How does a small helical protein hold on to a surface that is part grease and part exposed backbone? That was the problem posed by this site on a bacterial RES domain-containing protein, where leucine-rich helices lie beside loops offering carbonyls and scattered charges. A binder had to cover the hydrophobic parts while finding partners for the polar groups it buried.

The target sequence was: MKLYRLTKTRYLSSAWSGYGAREGGGRWNNVGVSMVYASETASLTMLEILVHLQSAATLDAYTLLCVEVPDGLIQWIDVTQLPENWRAAEAPAALREIGDAWISSGESVALRIPSALSPVEHNFLLNPDHPAFTELASRASHIPFMFDSRFGTAHS

The starting design, a 65-residue minibinder, was: MTIRERLRLLKRLIRAHAREKYGDDAEAVAALVRWLKGQVRDRFRVQKGASEEDLAFLMSDEDDQ

Co-folded model of the target and the binder:
């Protein structure tokens, strides 16, 4: 299965380390846990990034990463484990506990999770500490990407 | 980039994404667009401090030219 991740090009050397998630935490990880976030489509990862940007850095150079993960290395989250408010804008702590436990388990390279943004689509958590991860990440394709430049100063 | 400019880009991406997902199923496209706009609206109101005017722009059905 092809999974997509968008990163600023200046951070490309650390794109697969899980460093950003470890430093800041995320919807599915506590601070101190390395985790890589990806989406099932390129357009979903673009939406996810643009919604969550903390600055107006949409004119930065980005790289669209595409990694192929064998289906046998992908687990699906048990959605019956999710708290009722799992989709809330402020993620409940229970999601971070689920993600941390999955990382510790080492059971798969990827965990398929529902998107809090899209009701019909999935994001994926990737475990940078899984033995198979580094080789898979090393084969990822890289495509330069920029958000639409027509939204720059010339048209405002 | 201003909040309005980011919401304009999101509005276009939402529509393009929904069309990629559901193609010619106009009802499904419209439903996903409406849902995604709602999710973006709620996040931008709470986490980004977007004005009600900017949020109304996001929710409108008009094409952004």
């Amino acid at each position: 299965m092809k999974l997509y991740r968008l990163t600023k090009t200046r951070y490309l050397s650390s794109a697969w380390s899980g460093y950003g998630a470890r430093e800041g935490g995320g919807r599915w990880n506590n601070v101190g846990v390395s985790m890589v976030y990806a989406s099932e489509t390129a357009s979903l990862t673009m939406l996810e990034i643009l919604v969550h940007l903390q600055s107006a850095a949409t004119l930065d150079a980005y790289t669209l990463l595409c990694v192929e993960v064998p289906d046998g290395l992908i687990q699906w989250i048990d959605v019956t484990q999710l708290p009722e408010n799992w989709r809330a804008a402020e993620a409940p702590a229970a999601l971070r506990e689920i993600g941390d436990a999955w990382i510790s388990s080492g059971e798969s390279v990827a965990l398929r999770i529902p998107s809090a943004l899209s009701p019909v689509e999935h994001n994926f958590l990737l475990n940078p500490d899984h033995p198979a991860f580094t080789e898979l990440a090393s084969r990822a394709s890289h495509i330069p990407f920029m958000f639409d430049s027509r939204f720059g100063t010339a048209h405002s | 980039m201003t909040i309005r400019e980011r919401l304009r880009l999101l509005k276009r991406l939402i529509r393009a994404h929904a069309r990629e997902k559901y193609g010619d199923d106009a009802e499904a496209v419209a439903a996903l667009v409406r849902w995604l706009k709602g999710q973006v609206r709620d996040r931008f109101r709470v986490q980004k401090g977007a004005s009600e005017e900017d949020l109304a722009f996001l929710m409108s059905d008009e094409d952004d030219q």

Every structure here, and every gain, loss or tie, was estimated by computation rather than measured. Each round mutated the incumbent, the best design up to that point.

We began with E20->S/L32->W, which was predicted to destabilize the complex severely. On the binder's first helix, E20 had hydrogen-bonded to target S43, which serine hardly reached. On the second, L32 had rested against target P119 and V120, whereas tryptophan lay against V120 and E121. Binder K21 gained a salt bridge, but binder W35 lost its hydrogen bond to the target's L117 backbone. The bulky ring may have displaced the helix, though either mutation could have been responsible.

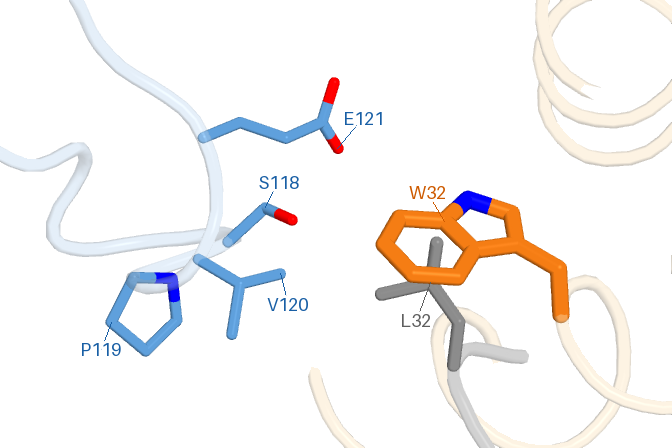
L32->W beside target S118, P119, V120 and E121, with the old side chain in gray, the new one in orange and target residues in blue. Here and below, any dashes link polar atoms that lie close in one sampled model; the text counts only contacts that most of the models share.

D64->N left the predicted binding essentially unchanged. This aspartate in the binder's tail had only grazed target F151, and asparagine found no lasting partner, so the charge seemed to matter little. The starting design remained the incumbent.

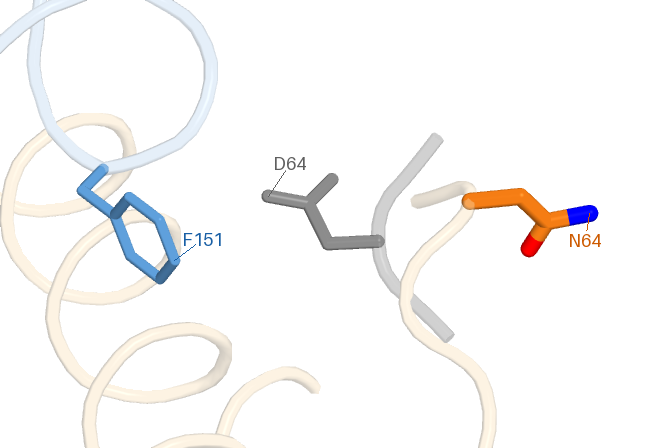
D64->N near target F151.

Q47->L was predicted to stabilize the complex. The glutamine, on the second helix, had hydrogen-bonded to the backbone of target A89. Leucine instead settled against A89 and E90, and binder R43 gained a hydrogen bond to the target's R87 backbone. Covering this loop with a nonpolar side chain was apparently worth more than the original bond. This became the incumbent.

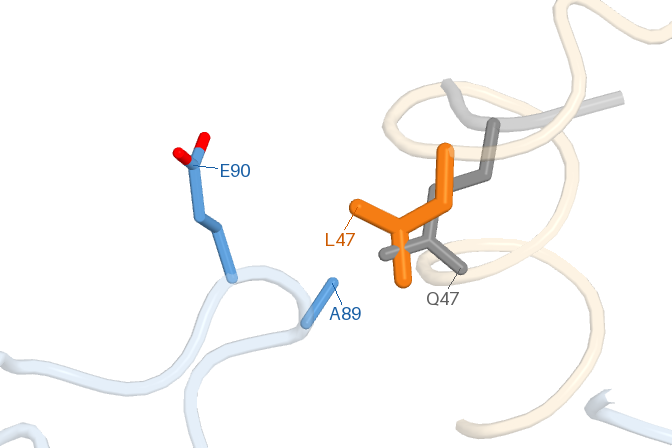
Q47->L beside target A89 and E90.

Q39->M made no appreciable difference to the prediction. Both side chains leaned on target L117 from the second helix, and the greasier methionine added no new contact. It was not kept.

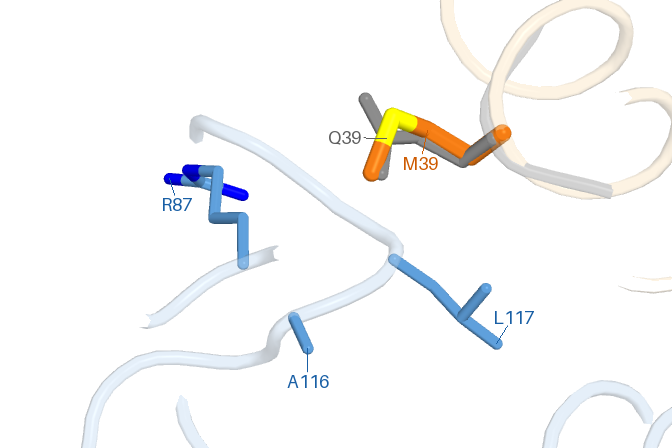
Q39->M with target R87, A116 and L117.

R43->K/V46->E brought a large predicted loss, and the binder could no longer be placed reliably. Its R43 had touched target V51, A89 and A116 and hydrogen-bonded to the R87 and A116 backbone, while its V46 lay against A89. Lysine offers fewer hydrogen-bond donors, and glutamate put charge at a nonpolar contact. Either could have hurt.

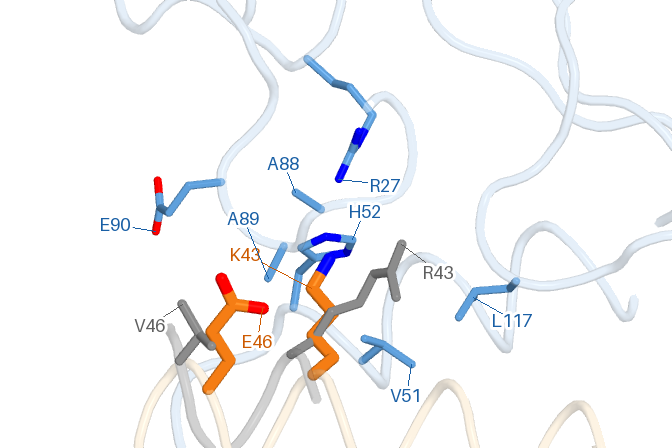
R43->K/V46->E among target R27, V51, H52, A88, A89, E90 and L117.

With L32->V, the design was expected to be a far weaker binder, and its position on the target became uncertain. The shorter valine probably could not reach target P119 and V120 as leucine had, and it also favors helices less. Together with the tryptophan variant, this suggested a close fit to leucine's shape.

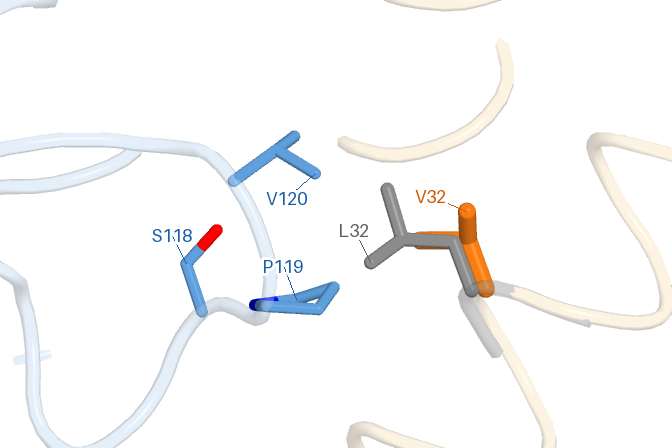
L32->V beside target S118, P119 and V120.

T2->Q/L36->H was predicted to destabilize the complex greatly, leaving no dependable binding arrangement. T2, near the binder's amino terminus, had no persistent target contact, whereas L36 on the second helix nestled against target L117 and S118. A polar ring in that spot was the likelier culprit, although it was not tested alone.

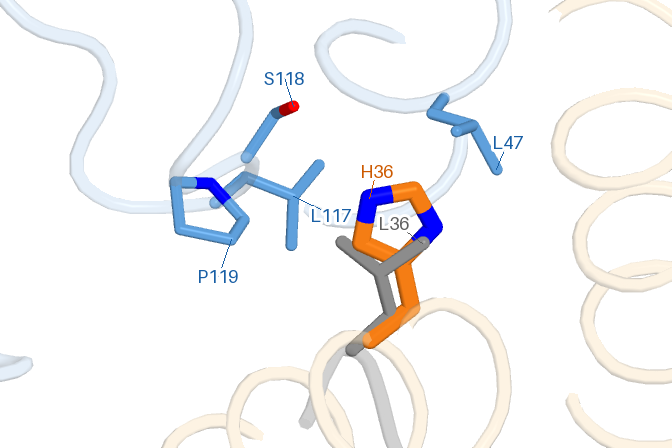
L36->H with target L47, L117, S118 and P119.

Next came R6->N/K48->N, a heavy predicted loss. On the first helix, R6 had lain along target L50 and L53 and hydrogen-bonded to the L53 backbone. Asparagine bonded to the L50 backbone but gave up that packing. Binder K48, which had only skimmed target V51 to L53, became an asparagine bonded to Q54, and binder R43 lost its bond to target R87. The new polar contacts apparently did not repay these losses, but the blame could not be divided.

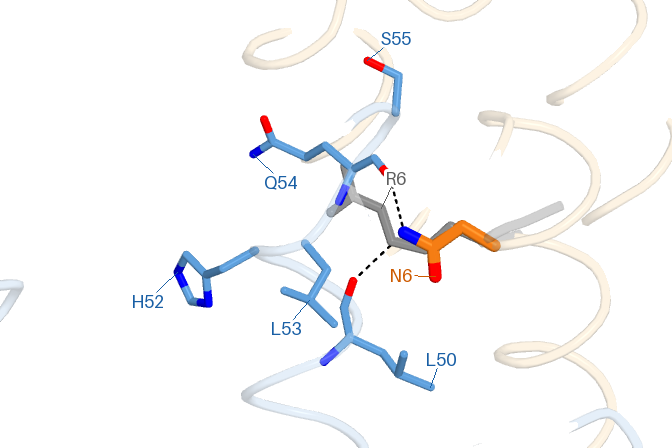
R6->N with target L50, H52, L53, Q54 and S55.

L36->P/K48->R was also expected to give a much weaker binder, with no trustworthy placement. Binder K48 had been peripheral, while proline replaced the leucine against target L117 and S118 and removed a backbone hydrogen-bond donor within the helix. Helix distortion was plausible, though the pairing left it unproven.

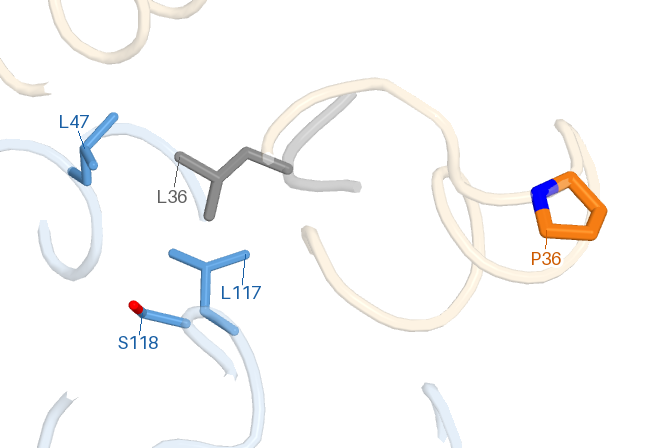
L36->P, laid onto the earlier design's pose, near target L47, L117 and S118.

Q39->M/D42->E produced a predicted gain. Methionine again met target L117, glutamate merely brushed target A89 as aspartate had, and binder R43 lost its bond to the target's A116 backbone. The contacts did not explain the gain. Since Q39->M alone had been neutral, D42->E or the combination was implicated, perhaps because glutamate favors helices more. Both mutations entered the incumbent.

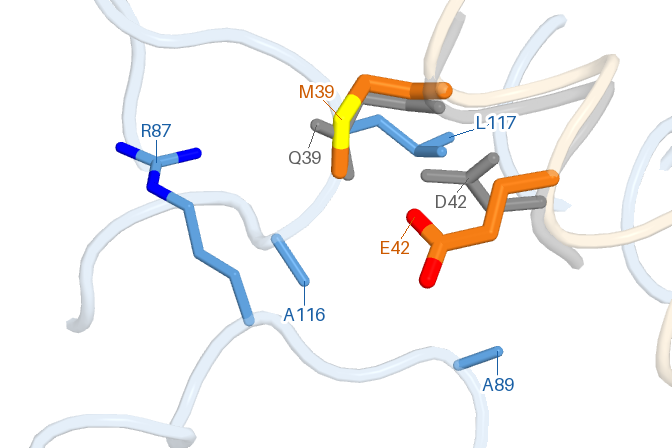
Q39->M/D42->E with target R87, A89, A116 and L117.

E42->R was predicted to destabilize the complex. The faint contact with target A89 vanished, although other contacts appeared, including binder F44 against target V51. Reversing the charge may have been unfavorable on a helix facing target R27 and R87, but no direct contact showed this.

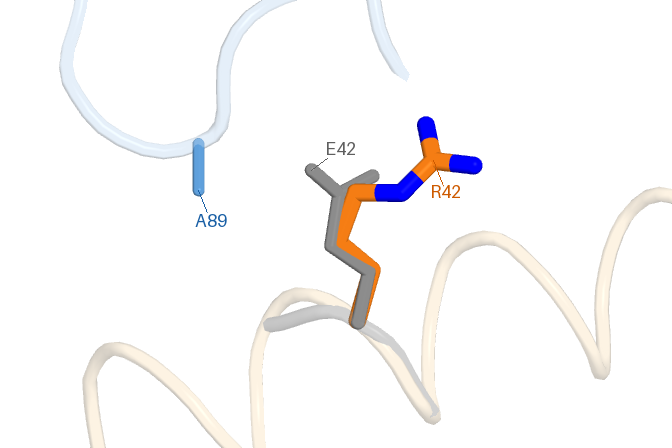
E42->R near target A89.

For L10->F/L36->I, the result was a predicted loss. On the first helix, phenylalanine kept the leucine's contacts with target L50 and V51 and also reached target L47. Isoleucine touched target S118 but no longer L117, and binder W35 lost its bond to the L117 backbone. A loosened grip on that loop may have outweighed the added contact, though neither mutation was isolated.

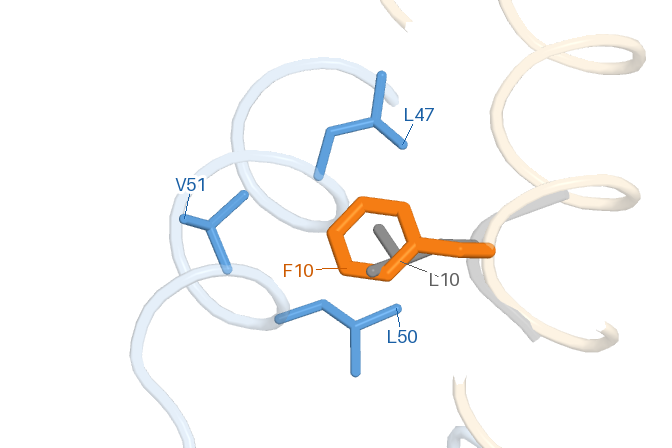
L10->F against target L47, L50 and V51.

Binder L47->F was expected to make a weaker binder. The ring met the same target residues, A89 and E90, and some contacts were gained elsewhere, so the cause was not evident. Possibly this loop accommodated leucine's shape better than a rigid aromatic ring.

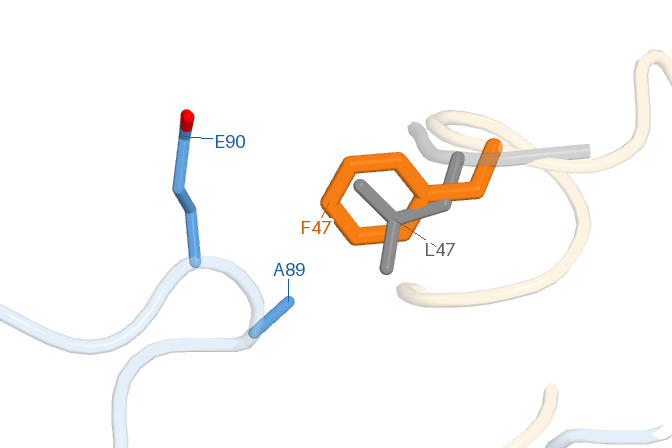
Binder L47->F beside target A89 and E90.

R43->K, now on its own, was predicted to destabilize the complex sharply. Arginine had bonded to the target's R87 backbone and touched A89 and L117, despite the nearby positive charge of target R27. Lysine shifted to target V51 and H52, hydrogen-bonding to the latter. Charge alone was evidently insufficient, which pointed to the reach and bonding geometry of the guanidinium group.

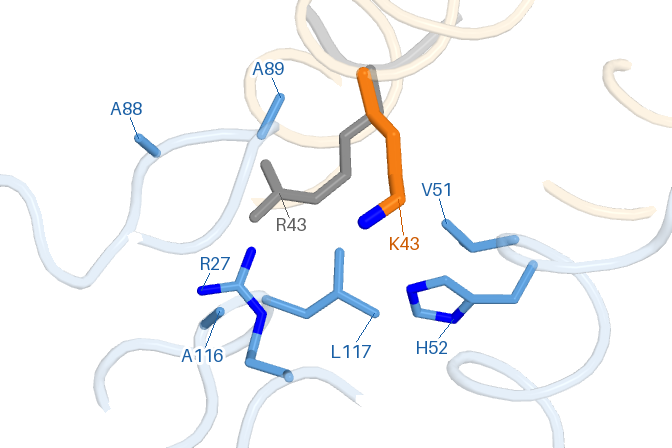
R43->K among target R27, V51, H52, A88, A89, A116 and L117.

R6->H gave a predicted gain. Histidine kept the packing against target L50 and L53, exchanged the L53 backbone bond for one to L50, and both touched and hydrogen-bonded to S55. Binder M1 also gained a backbone bond to S55. Asparagine had made the L50 bond too, so the ring's advantage probably lay in combining polar bonds with surface coverage. The mutation was carried forward.

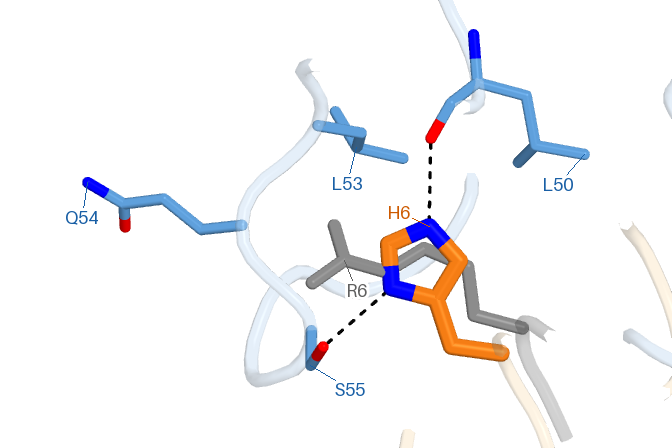
R6->H with target L50, L53, Q54 and S55.

R43->L led to a large predicted loss, and no convincing complex emerged. Leucine removed the like-charge pairing with target R27, but could not hydrogen-bond to the R87 backbone. As with lysine, the inference was that arginine's contacts were worth more than any repulsion cost.

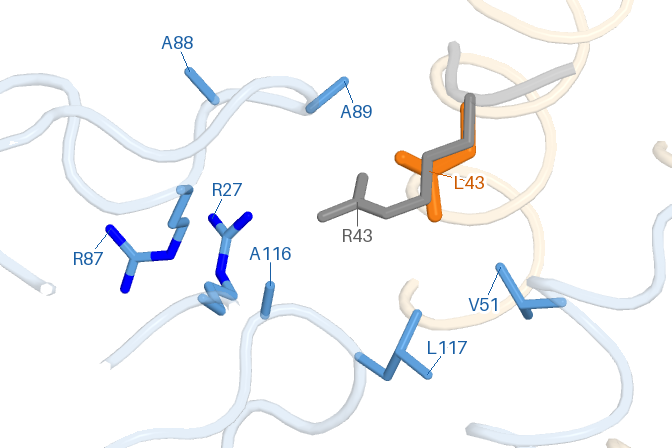
R43->L among target R27, V51, R87, A88, A89, A116 and L117.

The best design overall carried R6->H/Q39->M/D42->E/Q47->L. It was expected to be a far stronger binder than the start, and its interface was modelled with confidence.

Its sequence was: MTIREHLRLLKRLIRAHAREKYGDDAEAVAALVRWLKGMVRERFRVLKGASEEDLAFLMSDEDDQ

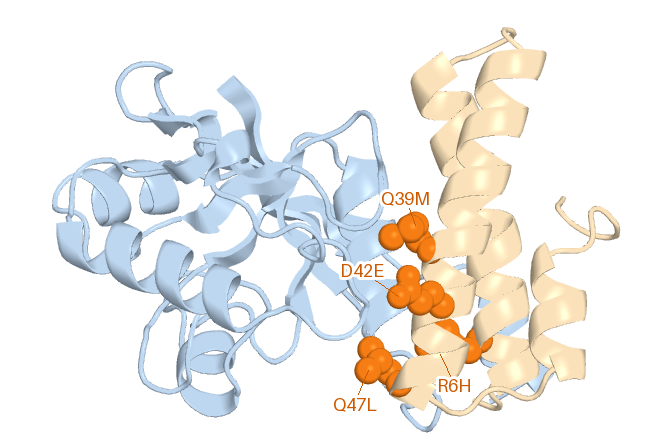
The whole final complex, with the target in pale blue, the binder in pale orange and the side chains that differ from the start as orange spheres.

So what did this target want? On the binder's first helix, the predictions favored histidine at position 6, covering target L50 and L53 while bonding to S55. Binder L9, L10 and L13 covered the hydrophobic patch around target L47, L50, V51 and F151, and binder H17 bonded to target S43 and E121, though only L10 among these was ever varied.

On the second helix, they favored leucines at 32 and 36 against the target loop from L117 to V120, with binder W35 bonding to its backbone. They also favored arginine at 43 reaching the target's R87 backbone, leucine at 47 against target A89 and E90, and glutamate at 42 alongside methionine at 39. They argued against lysine or leucine at 43, valine at 32, arginine at 42 and phenylalanine at 47. Less certainly, since those mutations came in pairs, they also discouraged tryptophan at 32, asparagine at 6, and polar, branched or helix-breaking replacements for the leucine at 36.